Changing a minibinder against a proteasome alpha subunit

The target is a eukaryotic proteasome subunit of the alpha type: MFLTRNEYDRGVNTFSPEGRLFQVEYSLEAIKLGSTAIGVATSEGVVLGVEKRVTSPLLESSSIEKIVEIDRHLGCAMSGLTADARTMIEHARTETLSHDLQYDEAIRVETVTQAVCDLALRFGESVDGGDDDDDHAMSRPFGVALLIAGVDEDGPQLYHAEPSGTFYRYDAKAIGSGSEGAQQELQNEYHKSLTLAEAEQLVLKILKQVMEEKLDSKNVQLASVTPGAGFKAYSETDMAEVVGRMPESET

The starting design is an 89-residue minibinder: GFEEIRDFMLSYEDILTERQRELLNEVIYYLKKKNKEKARDAILDLLAEFFKDDDREDKRAREFAQFMIELLEIVATEIYEEWVRKYLN

Folding the sequences together gives this model.
């Protein structure tokens, strides 16, 4: 045997006892059931869009922020167990602040993305040193995926961070419950010469296609990260304007 | 109110295992007691058991999981206090 059983048993992470595979699979299921989030990177900036899904009128979860600012040059959209994202976002903000204080410069988008993914790899780890409760926060994988958008010296960039601790750079990426259909449409319509305004409309068009509810200015949220303005969460007025520019679907 | 939320969650009892039902009852109990931290923990435990045990492409299973994820978003964030005033009192 030229390869050890352990090398083919790396596929054991796919076919092995249910412990690790089930935990990872169930984190991915939570993400698939989360609200749809879309990111589109252009040479003018990155657009993030999310559906503010309300599964039941008994819950008013639409007021929960699913796009957050990490820093002036960094924003993040999330899907899945968004309660888990709090720890990841706080870590990203801490890394960003620390970098700025140490080097007097903005942290690179890939660097903050790596820091978030390194935190995800620490699930199940115990922390020594007298604080008895710190290690319990990592008893399971994070059940959330992030789209991290930013602008650094290499221009506008979009990253997808997975609970597995891996990340990838994308020109356009969808996550969440509508992600399969949304990603296919992004592949069909994305091109490198999209303007920021065209990316806004593309994100809204795709959200409209995959949402169960009828899209309006109140059940979607947009943000952008651009070289000049940095992170911008679109106001209610901004949302009404960009939604108002959508072609009407009449029948 | 609380009764509507309880009854909605209990309407999914038939697709839950015995352990999942126990965890659902804990969620209901701590929501009634307005214990944010224990309700959050119970929802997390329920979701972990729900996804660990069996997740078919069944529509009702997805609806239940989506509801519980949204409930967790409320319970784990700062909007919890306003939500409690509106829907649990």
């Amino acid at each position: 045997m030229f390869l050890t059983r352990n090398e083919y048993d790396r596929g054991v992470n796919t076919f092995s006892p249910e412990g690790r595979l089930f935990q990872v699979e169930y984190s991915l299921e939570a993400i698939k059931l989360g609200s749809t989030a879309i990111g589109v990177a252009t040479s003018e900036g990155v657009v993030l869009g999310v559906e503010k899904r309300v599964t039941s009128p008994l819950l008013e979860s639409s007021s929960i922020e699913k796009i957050v600012e990490i820093d002036r040059h960094l924003g993040c959209a999330m899907s899945g167990l968004t309660a888990d994202a709090r720890t990841m976002i706080e870590h990203a903000r801490t890394e960003t602040l620390s970098h700025d204080l140490q080097y007097d410069e903005a942290i690179r988008v890939e660097t903050v993305t790596q820091a978030v993914c390194d935190l995800a790899l620490r699930f199940g780890e115990s922390v020594d040193g007298g604080d008895d409760d710190d290690d319990h926060a990592m008893s399971r994988p994070f059940g959330v995926a992030l789209l991290i958008a930013g602008v650094d010296e290499d221009g506008p960039q979009l990253y997808h961070a997975e609970p597995s601790g891996t990340f990838y750079r994308y020109d356009a990426k969808a996550i969440g419950s509508g992600s399969e259909g949304a990603q296919q449409e992004l592949q069909n319509e994305y091109h490198k010469s999209l303007t920021l305004a065209e990316a806004e409309q593309l994100v809204l068009k795709i959200l409209k296609q995959v949402m169960e509810e009828k899209l309006d200015s109140k059940n979607v949220q947009l943000a952008s990260v651009t070289p000049g303005a940095g992170f911008k969460a679109y106001s209610e007025t901004d949302m009404a304007e960009v939604v108002g520019r959508m072609p009407e679907s009449e029948t | 109110g609380f009764e509507e939320i309880r009854d909605f969650m209990l309407s999914y009892e038939d697709i839950l295992t015995e352990r999942q039902r126990e965890l659902l009852n804990e969620v209901i109990y701590y929501l009634k007691k307005k214990n944010k931290e224990k309700a959050r923990d119970a929802i997390l435990d329920l979701l972990a058991e729900f996804f660990k045990d069996d997740d078919r492409e069944d529509k009702r299973a997805r609806e239940f999981a989506q509801f519980m994820i949204e409930l967790l978003e409320i319970v784990a964030t700062e909007i919890y206090e306003e939500w409690v005033r509106k829907y649990l009192n």

All structures and binding effects described here are inferred by computation, not observed.

What happens when the starting binder takes the changes L71G and I79V? L71, in helix 4, rests on target L59, and I79, in helix 5, on target I64. Predicted binding is greatly reduced, with no reliable placement on the target, so the start remains the current lead. Both changes remove hydrophobic surface, and glycine may also loosen the helix.

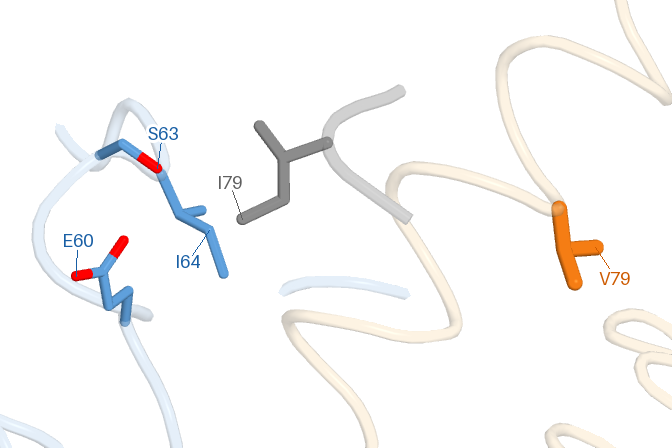
I79V overlaid on the earlier pose near target E60, S63 and I64, with the old side chain gray, the new one orange and target residues blue. Dashes in these pictures mark polar contacts in a single prediction; the description keeps to bonds found in a majority of the models.

How do Q66N and E70Y fare in helix 4? Binder Q66 lies against target L33, while E70 hydrogen bonds to target T55 and S61. The pair ranks worse than the start, and its binding geometry is uncertain. Tyrosine may be too bulky here, though the shorter asparagine could contribute.

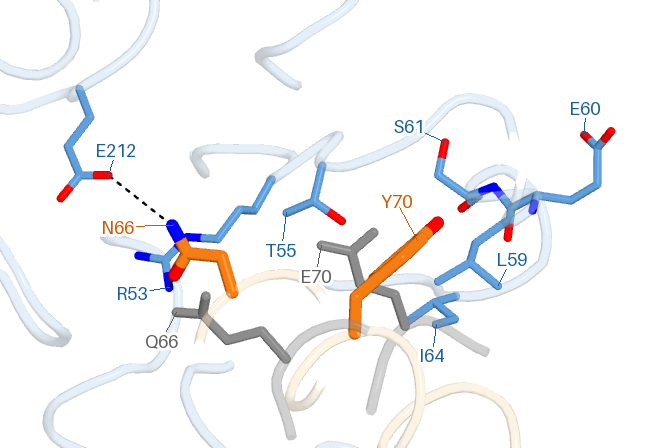
E70Y and Q66N with target R53, T55, L59, S61 and their neighbors.

What do E73T and W83Y do? Binder E73, in helix 4, forms a salt bridge with target K66, hydrogen bonds to T82 and touches I64. Binder W83, in helix 5, covers target L59 and hydrogen bonds to the backbone of L58. The variant underperforms in silico and cannot be placed with confidence. Threonine probably cannot reach the lysine, and tyrosine may not reproduce the bond made by tryptophan's ring.

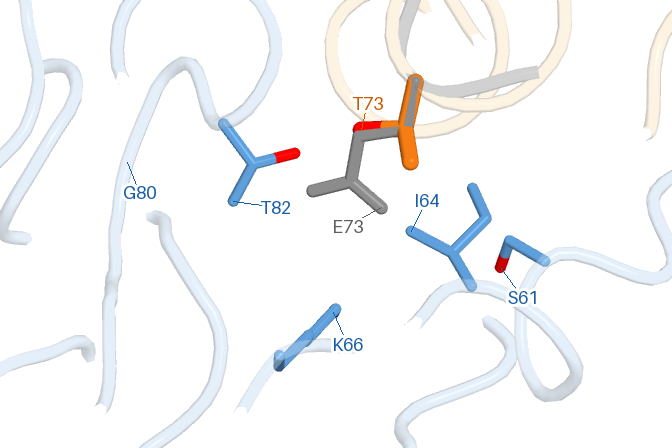
E73T overlaid on the earlier pose beside target S61, I64, K66 and T82.

What about I69M with E70A? In helix 4, binder I69 sits on target A30, L33 and L81, and E70 bonds to target T55 and S61. This trial ranks better and becomes the current lead. The binder shifts, M69 reaches target G80 as well as the old patch, and A70 rests on target T55. Binder Q66 gains a hydrogen bond to the backbone of target L33, and E73 to target S62, while I79 leaves target I64. Flexible methionine may fit the patch better, and the bonds from E70 appear dispensable in this pairing, but neither change is tested alone.

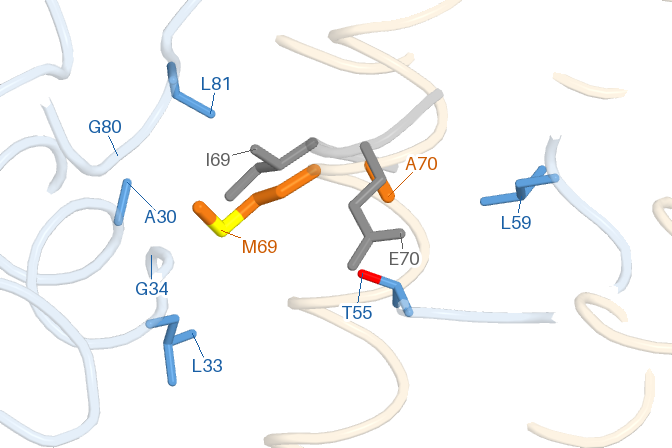
I69M and E70A among target A30, L33, T55, G80 and L81.

How does this new lead respond to Q66A and E73G? Binder Q66 holds the backbone of target L33, and E73 bonds to target S62 and T82 while pairing with target K66. The combination is strongly disfavored by the calculation, which finds no dependable pose. Neither replacement can make those side-chain bonds, and glycine may weaken helix 4 as well.

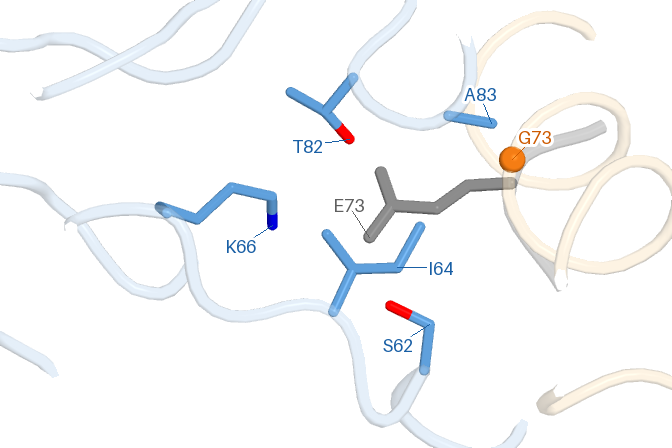
E73G overlaid on the earlier pose near target S62, I64, K66 and T82.

What comes of pairing E57A with E73Y? Binder E57 lies in a loop with no lasting target contact, whereas E73 engages target S62, I64, K66 and T82. The variant ranks far worse than the current lead, and its position is unresolved. A bulky, uncharged ring at that polar site is the likelier cause, although the loop change cannot be excluded.

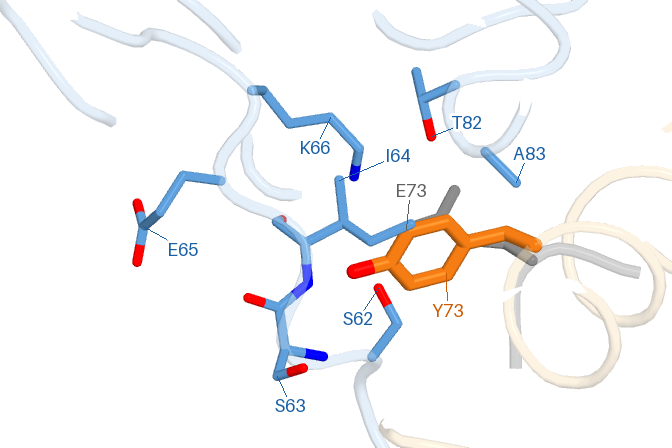
E73Y overlaid on the earlier pose with target S62, I64, K66, T82 and A83.

And if E73Y comes with F8W instead? Binder F8, in helix 1, leans on target L58, and E73 has the same partners as before. This pair is expected to reduce affinity sharply, again without a trustworthy pose. Two similar results cast suspicion on the shared tyrosine and leave the effect of tryptophan unknown.

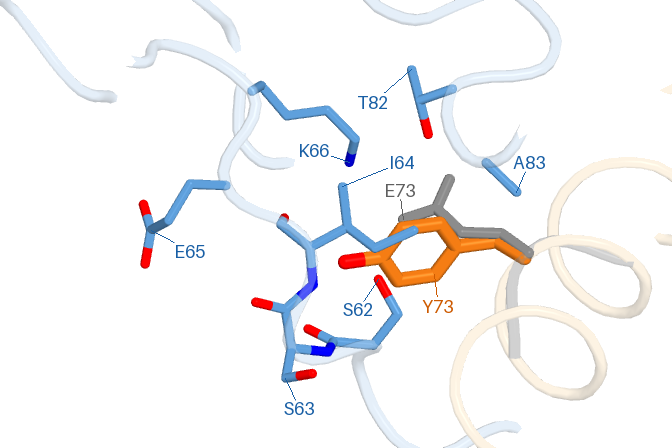
E73Y superimposed on the earlier pose beside target S63, I64, E65, K66 and T82.

Where do L71E and E73G take the design? Binder L71 now only grazes target L59, while E73 keeps its salt bridge to target K66 and its hydrogen bonds. Predicted binding is much reduced, and no clear arrangement emerges. Glycine gives up the polar contacts, and a charge beside the target's leucine may add to the cost.

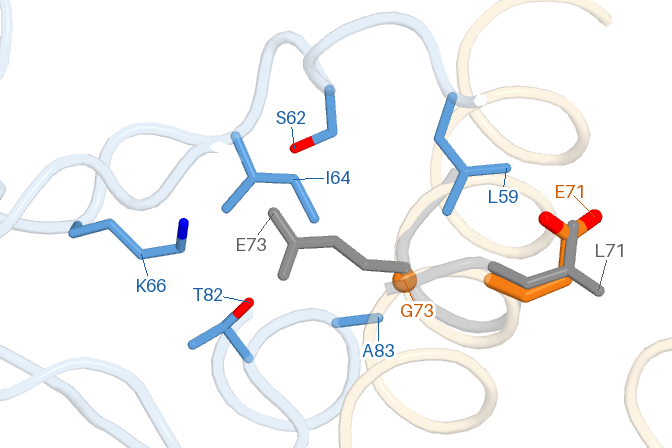
E73G and L71E overlaid on the earlier pose near target L59, I64, K66 and T82.

What is the effect of two new glutamates, F8E and R40E? Binder F8 touches target L58, and R40, in helix 3, has no regular partner on the target. The trial is strongly favored by the calculation, and both changes join the current lead. E8 only brushes target S56 and L58, and E40 makes no persistent contact. The binder shifts, moving its I5 from target L59 to L58 and bringing F67 onto target T55 and A70 onto target L59, while E73 leaves target S62. The new seating or the more negative charge may help, but the direct contacts do not explain so large a gain.

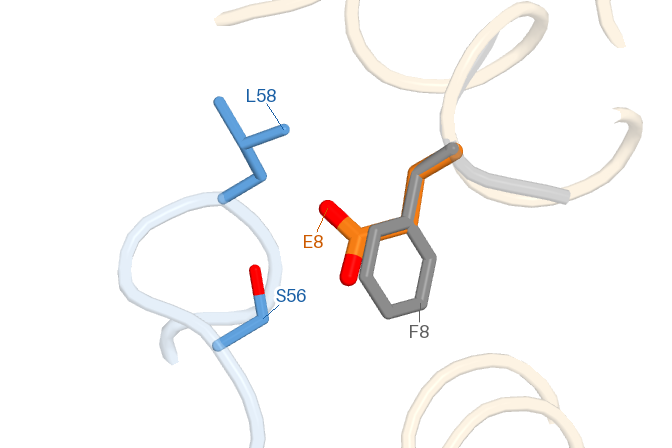
F8E near target S56 and L58, with the old binder overlaid on the new pose.

How do K52F and E73M compare? Binder K52, in helix 3, lies against target Y26, and E73 now bonds to target S61 and T82 while still meeting I64 and K66. The variant underperforms badly in silico, with no convincing placement. Methionine has roughly the reach of glutamate but no charge, which suggests that length alone is insufficient, though K52F may share the blame.

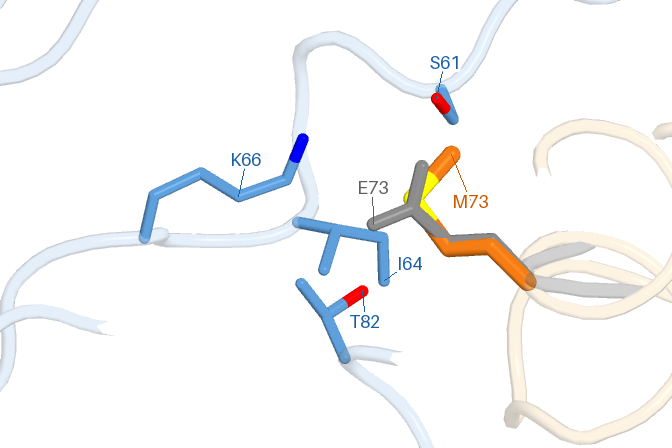
E73M overlaid on the earlier pose among target S61, I64, K66 and T82.

What follows from D45W and F51Y in helix 3? Binder D45 has no stable target contact, while F51 nestles among target Y26, E29, A30 and L33. The pair ranks far below the current lead. In a shifted pose, W45 just skims target Q23, Y51 loses target A30, and binder Q66 loses its bond to the backbone of target L33. The added hydroxyl may suit this largely hydrophobic patch poorly, but the tryptophan could also disturb the fit.

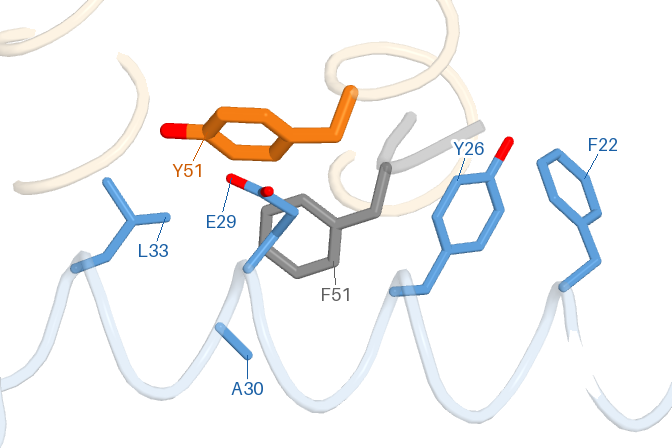
F51Y with target F22, Y26, E29, A30 and L33.

Do E49I and R62Y make a difference? Binder E49, in helix 3, lacks a consistent target partner, and R62, in helix 4, rests on target L33. These changes are expected to reduce affinity. The pose moves, yet I49 still has no partner and Y62 still touches target L33, so the contacts offer no clear explanation.

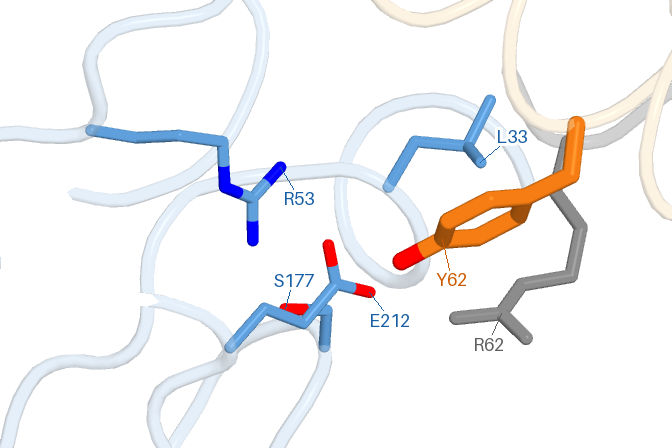
R62Y near target L33, R53, S177 and E212.

What happens with E4D and E73M? Binder E4, in helix 1, touches target L58, and E73 links to target S61, K66 and T82. Predicted binding is greatly reduced, and the geometry is unreliable. With methionine disfavored in two different pairings, losing the carboxylate at position 73 looks like the common cause.

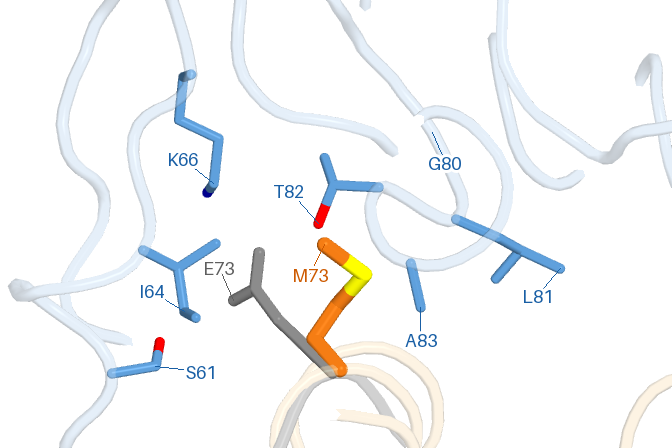
E73M superimposed on the earlier pose near target S61, I64, K66, L81 and T82.

How does the calculation treat E26K with A76Y? Binder E26, in helix 2, makes no sustained contact, and A76, in helix 4, lightly meets target A83 and R86. The trial is strongly disfavored. K26 finds no partner and Y76 presses on target A83, while binder T77 loses its contact with that alanine and E73 its bond to target S61. The large ring may crowd its neighbors, and the charge reversal could matter at a distance.

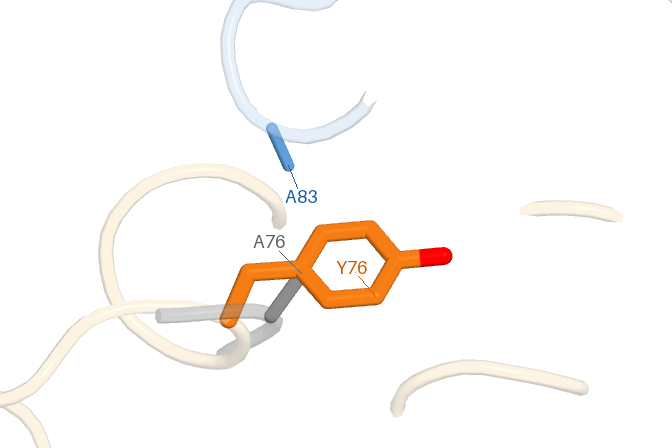
A76Y beside target A83.

What about two loop changes, R56K and E78D? Binder R56 makes glancing contact with target E29, and E78 forms a salt bridge with target R86. Predicted binding is essentially unchanged, so the current lead stays. K56 remains at the edge of target E29, the shorter D78 loses the salt bridge, and binder T77 leaves target I64. That bridge seems to contribute little, as is common for charge pairs exposed to water.

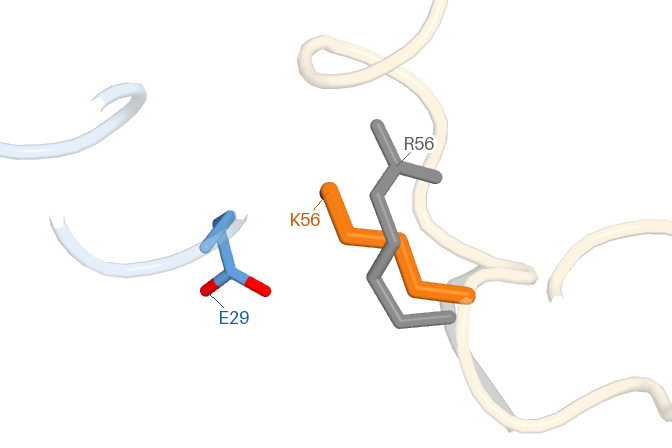
R56K beside target E29.

How do the adjacent changes L72Y and E73D fare? In helix 4, binder L72 sits on target L81, while E73 bonds to target S61 and T82, touches I64 and pairs with K66. The variant outperforms the current lead in silico and replaces it. Y72 keeps target L81, adds A83 and hydrogen bonds to D84 and R140. D73 gives up the salt bridge and the contacts with target S61 and I64, but bonds to the side chain of T82 and the backbones of T82 and A83. Binder E8 also gains a hydrogen bond to target S56, and I74 meets target S61. Aspartate's shorter reach may suit the backbone NH groups at the start of a target helix, while tyrosine offers both a packing surface and a polar tip. Either change, or both, could account for the gain.

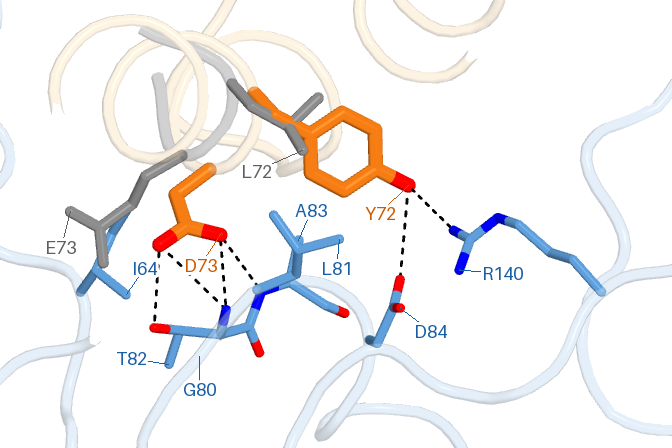
E73D and L72Y with target L81, T82, A83, D84 and R140.

This design ranks best overall and far better than the start, with a confidently predicted interface. It carries F8E, R40E, I69M, E70A, L72Y and E73D: GFEEIRDEMLSYEDILTERQRELLNEVIYYLKKKNKEKAEDAILDLLAEFFKDDDREDKRAREFAQFMMALYDIVATEIYEEWVRKYLN

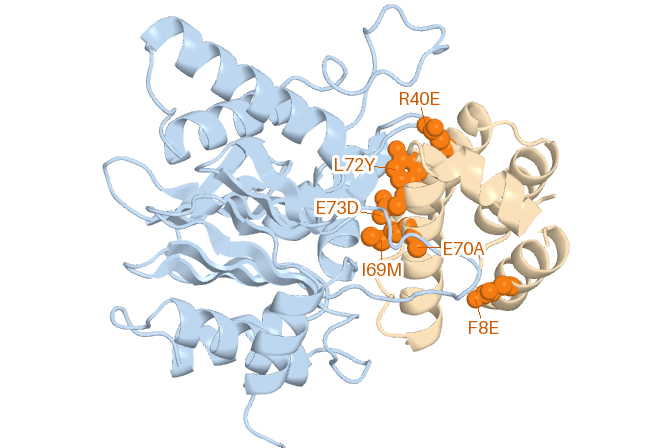
The whole final complex, with the target pale blue, the binder pale orange and side chains that differ from the start as orange spheres.

The predictions favor a binder whose helix 4 carries the interface, with an acidic side chain at position 73 facing target T82. Glutamate serves, and so does aspartate alongside Y72, whereas every variant with threonine, glycine, tyrosine or methionine there ranks worse, always in company with a second change. Nearby, the favored combination has flexible, hydrophobic M69 on target A30, L33 and L81, small A70 against target T55, and Y72 reaching target D84 and R140.

Around that center, the modelled interface uses binder F51 on the target helix bearing Y26 and L33, and binder I5, F67, L71, I74, W83 and Y87 to cover the target loop around L58 and L59. Glutamates at binder positions 8 and 40 are favored together, while the salt bridge from E78 appears optional. With the caution that all changes come in pairs, the predictions argue against tyrosine at binder positions 51, 70 and 76, against trimming the hydrophobic side chains at 71 and 79, and most consistently against removing the carboxylate at 73.